# Fitting an antibody to a pentapeptide repeat protein

How can one binder satisfy both greasy and polar side chains on the same surface? This site, on a pentapeptide repeat-containing protein from Cyanobacteriota, mixes tryptophans and isoleucines with serines and charged residues. Covering nonpolar groups is generally favorable, but burying polar ones is costly unless new hydrogen bonds replace those made with water.

Target sequence: MDTCELLKLYAVGERDFPETKLSNADLVGENLSGINLSRSIIWSTNLSNTSLKRANLMLTSLAWSDLSGANLSGANLSGADLSGANLSGADLRGADLSGTILIQVNLAGAIMPDGITQN

Starting antibody Fv: VH: EVQLVQSGAEVKKPGSSVKVSCKASGGTSSRQAASWVRQAPGQGLEWMGGILPFYDFINYAQKFQGRVTITADESTSTAYMELSSLRSEDTAVYYCARGNEGDFTEPFLFTSWGQGTLVTVSS VL: NFMLTQPHSVSESPGKTVTISCTRSSGNIGKHGLYWYQQRPGSAPTTVIYRNDQRPSGVPDRFSGSIDSSSNSASLTISGLKTEDEADYYCQSFDPPLVSAVFGGGTKLTVL

Structure prediction before any mutation:
Amino acid sequence: MDTCELLKLYAVGERDFPETKLSNADLVGENLSGINLSRSIIWSTNLSNTSLKRANLMLTSLAWSDLSGANLSGANLSGADLSGANLSGADLRGADLSGTILIQVNLAGAIMPDGITQN
Amino acid sequence: EVQLVQSGAEVKKPGSSVKVSCKASGGTSSRQAASWVRQAPGQGLEWMGGILPFYDFINYAQKFQGRVTITADESTSTAYMELSSLRSEDTAVYYCARGNEGDFTEPFLFTSWGQGTLVTVSS
Amino acid sequence: NFMLTQPHSVSESPGKTVTISCTRSSGNIGKHGLYWYQQRPGSAPTTVIYRNDQRPSGVPDRFSGSIDSSSNSASLTISGLKTEDEADYYCQSFDPPLVSAVFGGGTKLTVL
């Protein structure tokens, strides 16, 4: 599934995209609120300024992806792999980060799940 | 630490196939790629392909597309690489490689290597 | 789809410092992790650096990795060189468009 197909299906009301495989994709600024992308591969993908409010990203690999300025409030990121990802300025309020891998993640200016802005 | 034990050396004729196994012991994670890398005599390392069973994901280097098949059996912690239509230039040591238990899903992180399997293709 | 270029060989005396370079032809080196492997003669490779500059457990701290963005190159530096460091060294990185691992051509380190 490519990004064009994903966005078309989302626009007509589909929300269930588990085990989606993307690499080097561009989703800048898209509205994907409530999307289920659990157990997906999303490598080196531009998700900057995307709305992922209440998205299900459980156990998803987001390695090297750009989530700068993304709205991840209420998202389920439990067990997700964010190694090398950019989350600068992202909104993570109420997000579930249980078991989330955060090695080499840029969190500058991100609003953490407890509402505290990261330095 | 993951320990990787590969099947023994093989001598093959041109046009035949070879299947090499790689059994993992110790802590294993299906979230890490299990990759195959070969090395012809006197040559460098060449990635052939890899599998991430947790994500139901397999990819092959373009050079080997159509000749290589990589599979995994999670119940025995064993990965397999089969190379078909063998030629003399396929004579090489074949390594499996993967990450340690609890390592991240970062693609193609190779922290453990098998001992290598020599495949000789000669008439 | 890029290439990683390494010098064919380097040599240095015991106790000295050697640097092995790895230059990326296009894109940004280190963006997707830059890895270094050591292969002693007749042996399987072992990982000495992952994610640009991290050492696996058991790798001596005299091994270090670095990235130079201005020259689009990575360096493996071995200080306090020992005869046991004589080996081939390979750099490697991930290529997201092809979803593949790319190895450099290898560098033979001779300890004289």
């Amino acid at each position: 599934m490519d990004t064009c197909e994903l966005l078309k299906l989302y626009a007509v009301g589909e929300r269930d995209f588990p085990e989606t495989k993307l690499s080097n994709a561009d989703l800048v600024g898209e509205n994907l609120s409530g999307i289920n992308l659990s157990r997906s591969i999303i490598w080196s993908t531009n998700l900057s300024n995307t709305s992922l409010k209440r998205a299900n990203l459980m156990l998803t690999s987001l390695a090297w992806s750009d989530l700068s300025g993304a709205n991840l409030s209420g998202a389920n990121l439990s067990g997700a792999d964010l190694s090398g990802a950019n989350l600068s300025g992202a909104d993570l309020r109420g997000a579930d980060l249980s078991g989330t891998i955060l090695i080499q993640v840029n969190l500058a200016g991100a609003i953490m799940p407890d509402g505290i802005t990261q330095n | 630490e993951v320990q990787l034990v590969q099947s023994g050396a093989e001598v093959k004729k041109p046009g035949s196939s070879v299947k090499v196994s790689c059994k993992a012991s110790g802590g294993t994670s299906s979230r890490q790629a299990a990759s195959w890398v070969r090395q012809a005599p006197g040559q460098g390392l060449e990635w052939m392909g890899g599998i991430l069973p947790f994500y139901d994901f397999i990819n092959y280097a373009q050079k080997f597309q159509g000749r290589v098949t990589i599979t995994a059996d999670e119940s025995t912690s064993t990965a397999y690489m089969e190379l078909s239509s063998l030629r003399s230039e396929d004579t090489a040591v074949y390594y499996c490689a993967r990450g340690n238990e609890g390592d991240f899903t970062e693609p193609f992180l190779f922290t453990s290597w098998g001992q290598g399997t020599l495949v000789t293709v000669s008439s | 789809n890029f290439m990683l270029t390494q010098p064919h060989s380097v040599s240095e005396s015991p106790g000295k410092t050697v640097t092995i370079s790895c230059t990326r032809s296009s894109g940004n080196i280190g963006k997707h992790g830059l890895y270094w492997y050591q292969q002693r003669p007749g042996s399987a490779p072992t990982t000495v650096i992952y994610r640009n500059d991290q050492r696996p457990s058991g790798v001596p701290d005299r091994f270090s990795g670095s990235i130079d963005s201005s020259s689009n190159s990575a360096s493996l530096t071995i200080s306090g060189l020992k005869t046991e460091d004589e080996a081939d060294y390979y750099c490697q990185s991930f290529d997201p468009p092809l979803v593949s691992a790319v190895f450099g051509g290898g560098t033979k380190l001779t300890v004289l």

Binder residues are labelled heavy or light, and numbering is sequential along each chain, not by an antibody scheme. All structures and binding outcomes here are computed predictions, not laboratory measurements. Each mutant carries one replacement in the parent, meaning the best design so far.

## 1. Light R51Y

Q: For binding to the target, is light R51Y an upgrade or a downgrade?

A: A predicted downgrade. The parent's arginine, in CDR-L2, rests against target I103 and Q104. A flexible side chain may fit there better than a rigid ring, but the mutant has no reliable pose to confirm this.

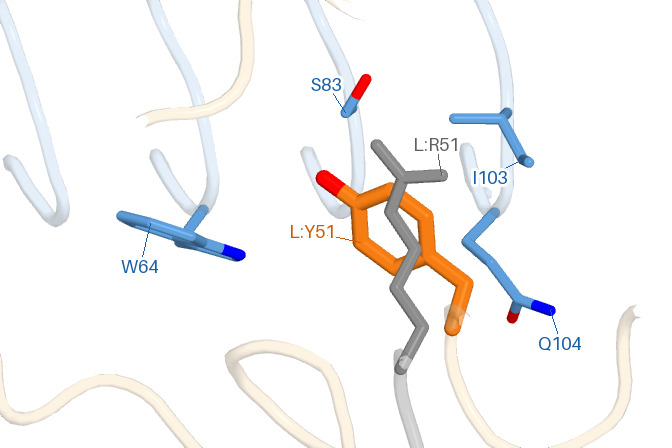
Light R51Y near target W64, S83, I103 and Q104, with the old side chain gray, the new one orange and target residues blue. These views use one predicted model apiece and draw its polar contacts as dashes; the description keeps to bonds found in a majority of the models.

## 2. Light P96L

Q: Is the light P96L mutant a better binder than the parent?

A: No, it is predicted to be far poorer. This CDR-L3 proline lies against target S44, and its backbone hydrogen-bonds to target S23. The mutant's placement is uncertain, but proline restricts backbone rotation and may hold the loop in shape for that bond.

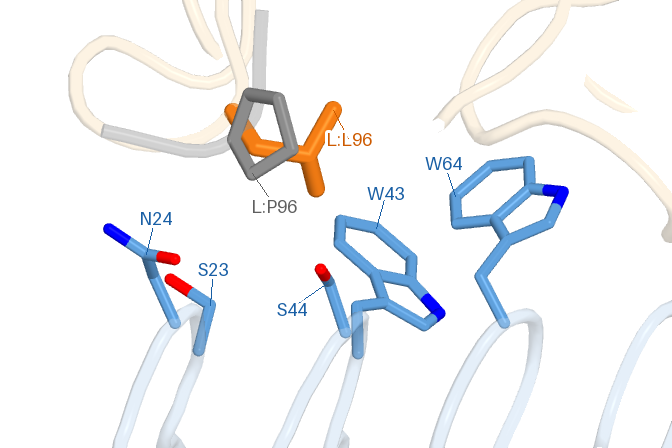
Light P96L beside target S23, N24, W43, S44 and W64.

## 3. Heavy F104S

Q: Where does heavy F104S land relative to the parent?

A: Far above it in predicted binding, and it becomes the parent. In CDR-H3, phenylalanine leans on target I101, whereas serine hydrogen-bonds to target D81 and S83. A small hydroxyl-bearing side chain plausibly suits these polar neighbors better than a large nonpolar ring.

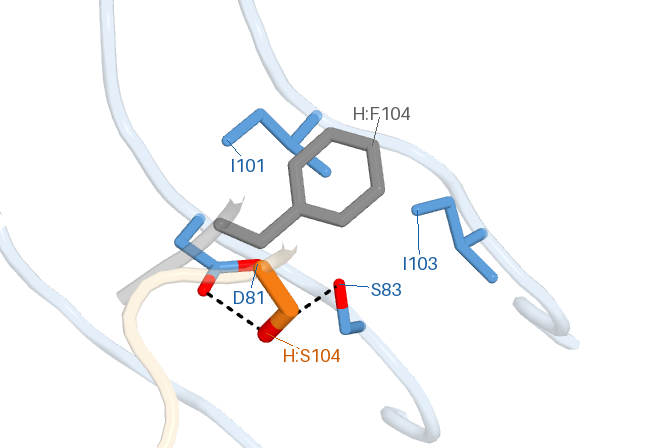
Heavy F104S with target D81, S83, I101 and I103.

## 4. Heavy F54M

Q: With heavy F54M, does the binder become less sticky toward the target?

A: Yes, much less sticky, by prediction. The CDR-H2 phenylalanine sits against target R39 and L59, and the mutant cannot be placed with confidence. Methionine is also nonpolar, so the ring's flat, rigid shape probably matters.

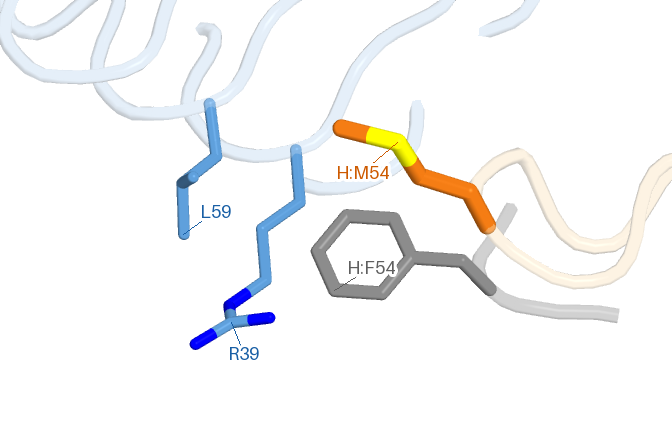
Heavy F54M near target R39 and L59, with the mutant laid onto the parent's pose.

## 5. Light P97S

Q: Does light P97S confer improved recognition of the target?

A: Yes, predicted recognition improves, and the replacement is carried forward. Proline at this CDR-L3 position presses against target N24, while serine only grazes it. The contacts do not explain the gain.

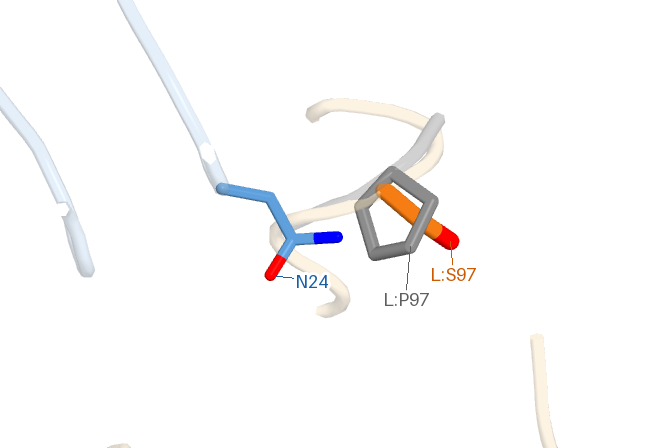
Light P97S beside target N24.

## 6. Heavy Y55G

Q: Is heavy Y55G an upgrade or a downgrade for binding?

A: A large predicted downgrade. This CDR-H2 tyrosine covers target R39, S40 and I41. It also hydrogen-bonds to the backbone of target L59 and, through its own backbone, to target K21. The mutant has no dependable pose, but glycine removes the side chain altogether and may also loosen the loop.

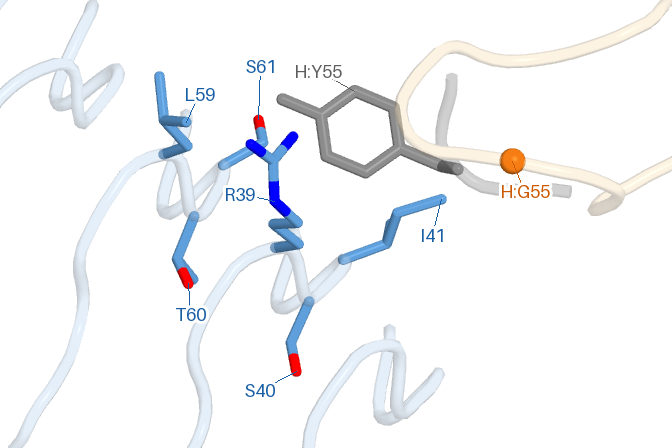
Heavy Y55G with target R39, S40, I41 and L59.

## 7. Heavy E106Q

Q: Does the heavy E106Q version bind better than the parent?

A: No, it is expected to bind far more poorly. The CDR-H3 glutamate lies against target W64 and makes a backbone hydrogen bond to target D81. Glutamine merely brushes target Q104, and neighboring heavy T105 loses its hydrogen bond to target S61 and its backbone bond to target D81. The side chains are similar in size, so the charge may help position the loop.

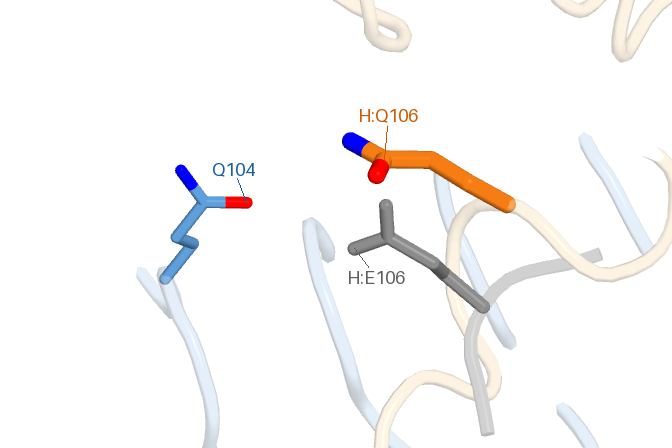
Heavy E106Q near target Q104, with the parent laid onto the mutant's pose.

## 8. Heavy S104L

Q: Where does heavy S104L stand against the parent?

A: Far below it in predicted binding. In the current parent, serine only skims target D81, S83, I101 and I103. Leucine settles against target I101, as phenylalanine does, but heavy T105 loses its hydrogen bond to target S61. The added packing seems to come at a neighbor's expense.

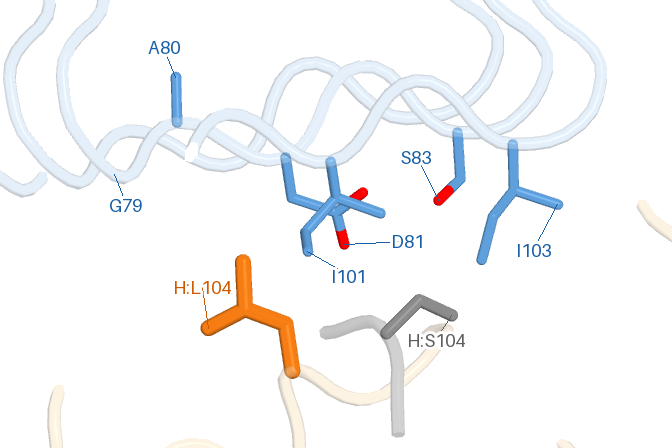
Heavy S104L with target D81, S83, I101 and I103.

## 9. Heavy S104W

Q: Does heavy S104W make the binder less sticky?

A: Yes, it is modelled as less sticky. Tryptophan trades serine's light touches for packing against target I101, and heavy L109 reaches target W64. However, heavy F54 leaves target R39, and heavy T105 loses its hydrogen bond to target S61 and its backbone bond to target D81. Bulky nonpolar residues appear unwelcome here, although size alone cannot explain why tryptophan costs less than leucine.

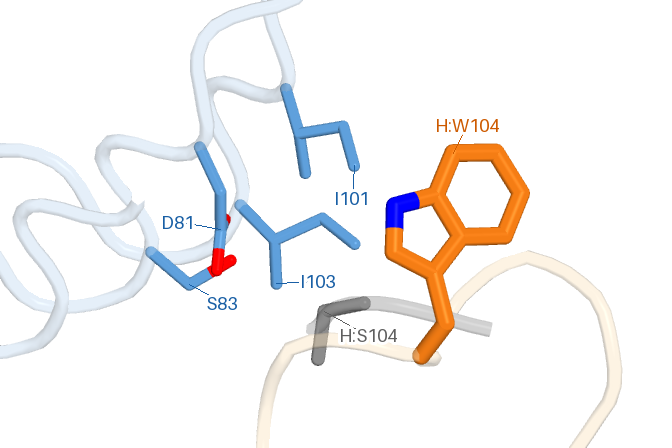
Heavy S104W beside target D81, S83, I101 and I103.

## 10. Heavy D103I

Q: Does heavy D103I improve recognition of the target?

A: No, predicted recognition is about the same, so the parent stays. The CDR-H3 aspartate hardly reaches target I101, and isoleucine makes no lasting contact. Heavy L109 gains packing against target W64 while heavy T105 loses packing against target D81, changes that may offset each other.

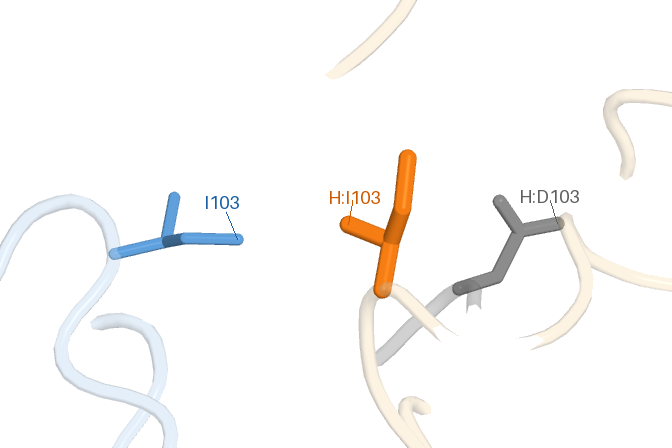
Heavy D103I near target I103.

## 11. Heavy Y55I

Q: For target binding, is heavy Y55I an upgrade or a downgrade?

A: A steep downgrade in the prediction, with no trustworthy pose. Isoleucine offers nonpolar bulk, but lacks tyrosine's broad ring over target R39, S40 and I41 and its hydroxyl for the backbone of target L59. Together with the glycine result, this suggests a need for the ring, the hydroxyl or both.

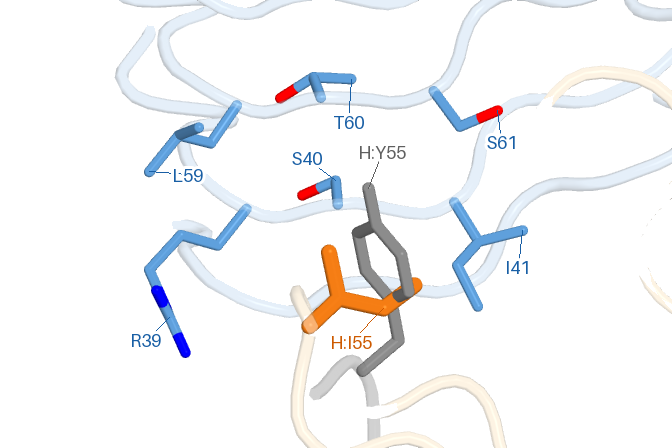
Heavy Y55I with target R39, S40, I41 and L59.

## 12. Heavy E101D

Q: Is the heavy E101D mutant a better binder than the parent?

A: No, they are predicted to be on par, and the parent is kept. Neither acidic side chain steadily touches the target from this CDR-H3 position, which may be why shortening it matters little. Heavy F54 loses contact with target R39 at no evident cost.

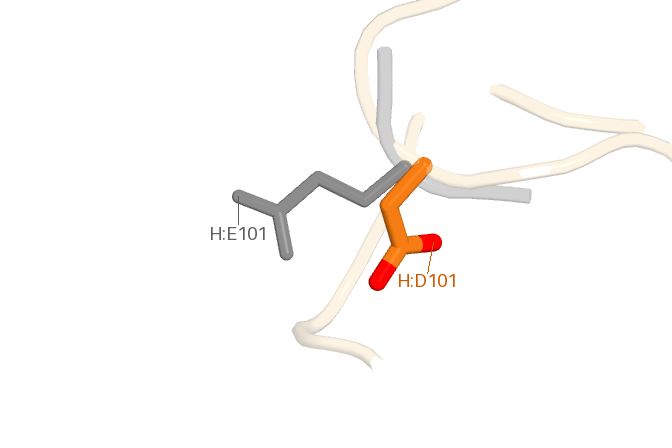
Heavy E101D, with no target residue close enough to be drawn.

## 13. Heavy F57R

Q: Where does heavy F57R land relative to the parent?

A: Far below it in computed binding. The CDR-H2 phenylalanine nestles against target K21, I41 and W43. The mutant's pose is unresolved, but a positive charge probably fits badly beside a lysine and a nonpolar patch.

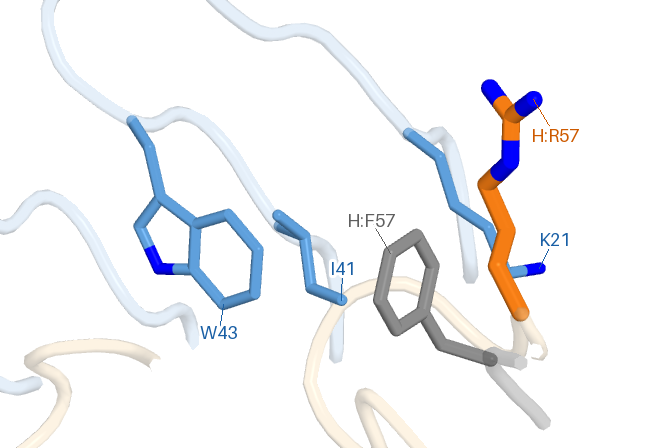
Heavy F57R near target K21, I41 and W43, with the mutant laid onto the parent's pose.

## 14. Heavy L52N

Q: With heavy L52N, does the binder lose stickiness?

A: Yes, it is predicted to lose a great deal. The CDR-H2 leucine rests on target W43, while asparagine keeps no steady contact. Heavy Y55 gains packing against target S61 but loses its backbone bond to target K21. Heavy F57 also slips off that lysine, and heavy P107 off target W64. A nonpolar residue here may support the surrounding interface.

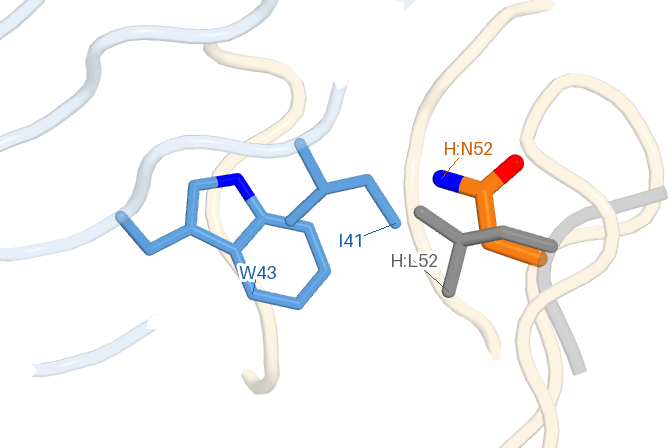
Heavy L52N beside target I41 and W43.

## 15. Heavy L52I

Q: Does heavy L52I confer improved recognition?

A: Yes, modelled recognition improves, and this mutant becomes the parent. Isoleucine keeps leucine's contact with target W43, and heavy Y55 gains packing against target S61. That gain also appears with asparagine, so it cannot be the whole explanation. Staying nonpolar while branching nearer the backbone may give a better fit.

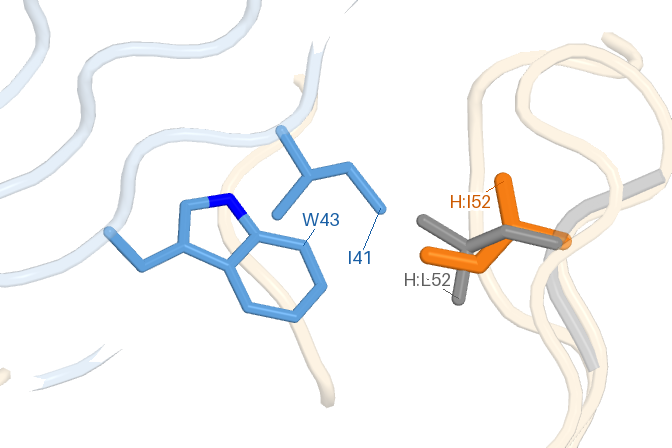
Heavy L52I beside target I41 and W43.

## 16. Heavy P107L

Q: Is heavy P107L an upgrade or a downgrade?

A: A large downgrade in predicted binding. The CDR-H3 proline touches both target W43 and W64, whereas leucine keeps only the former. Heavy E106 also loses target W64, and heavy R31 its packing against target L59. Heavy T105 gains contact with target S83 but gives up a hydrogen bond to target D81. Proline probably both fits the aromatic rings and shapes the loop.

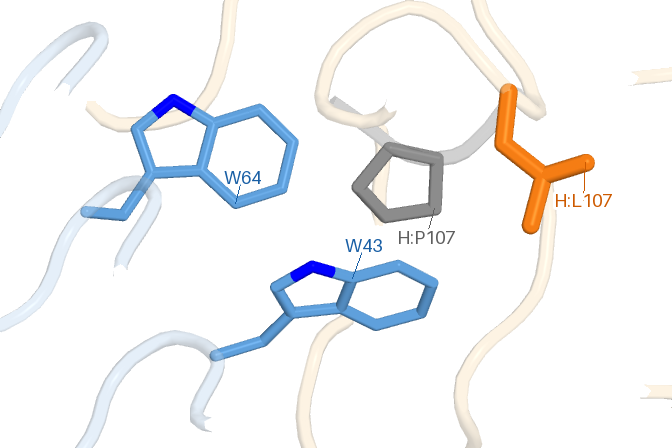
Heavy P107L with target W43 and W64.

## 17. Heavy R31N

Q: Does the heavy R31N version bind better than the parent?

A: No, it is predicted to be poorer. The CDR-H1 arginine hydrogen-bonds to the backbones of target L59 and G79 and lies along that leucine. Asparagine, presumably too short, makes no stable contact. Heavy Y55 gains a hydrogen bond to the backbone of target S61 and heavy E106 meets target S83, but these do not appear to compensate.

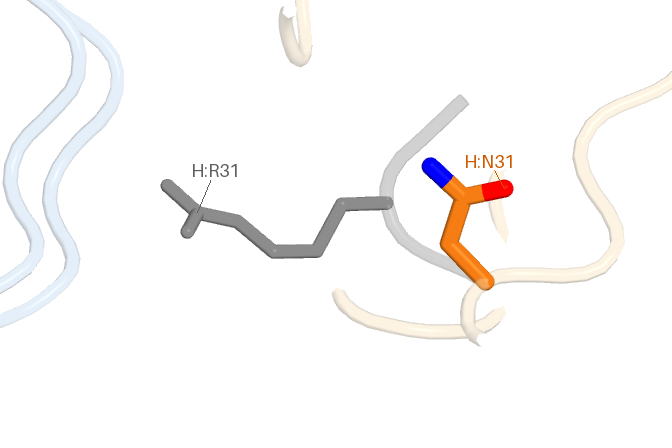
Heavy R31N, with the parent laid onto the mutant's pose and no target residue close enough to be drawn.

## What this target wants

The best design combines heavy F104S, light P97S and heavy L52I. It is predicted to bind far better than the start, with a confidently modelled interface.

Final sequence: VH: EVQLVQSGAEVKKPGSSVKVSCKASGGTSSRQAASWVRQAPGQGLEWMGGIIPFYDFINYAQKFQGRVTITADESTSTAYMELSSLRSEDTAVYYCARGNEGDSTEPFLFTSWGQGTLVTVSS VL: NFMLTQPHSVSESPGKTVTISCTRSSGNIGKHGLYWYQQRPGSAPTTVIYRNDQRPSGVPDRFSGSIDSSSNSASLTISGLKTEDEADYYCQSFDPSLVSAVFGGGTKLTVL

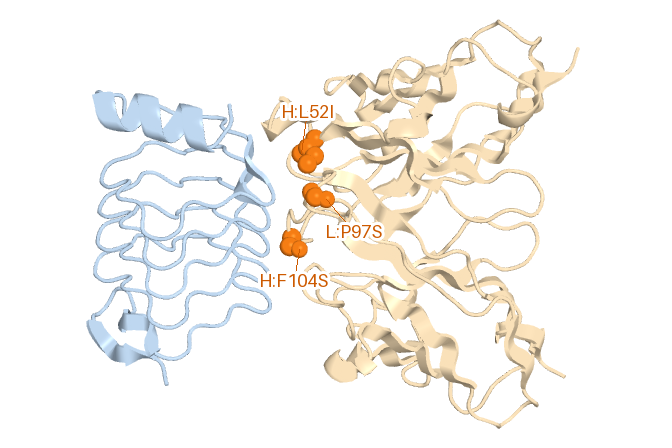
The whole final complex, with the target pale blue, the binder pale orange and side chains that differ from the start as orange spheres.

The predictions favor close packing over target W43 and W64, with isoleucine at heavy 52, phenylalanine at heavy 57 and proline at heavy 107. Light H32, F94 and V99 also touch this patch, though no mutant tests them. Around target R39 and L59, the preference is for aromatic rings: phenylalanine at heavy 54 and tyrosine at heavy 55.

Near target D81 and S83, they favor a small polar serine at heavy 104 and glutamate at heavy 106, flanking the hydrogen-bonding heavy T105. The serine's own hydrogen bonds do not persist in later parents, so its value may lie in leaving room. Long arginines are preferred at heavy 31 and light 51, with proline at light 96 and serine at light 97. Heavy 101 and 103 tolerate the replacements tried.

The predictions argue against bulky nonpolar residues at heavy 104, polar or charged replacements at heavy 52 and 57, neutralizing heavy E106, and giving up the aromatic rings of CDR-H2 or the prolines at heavy 107 and light 96.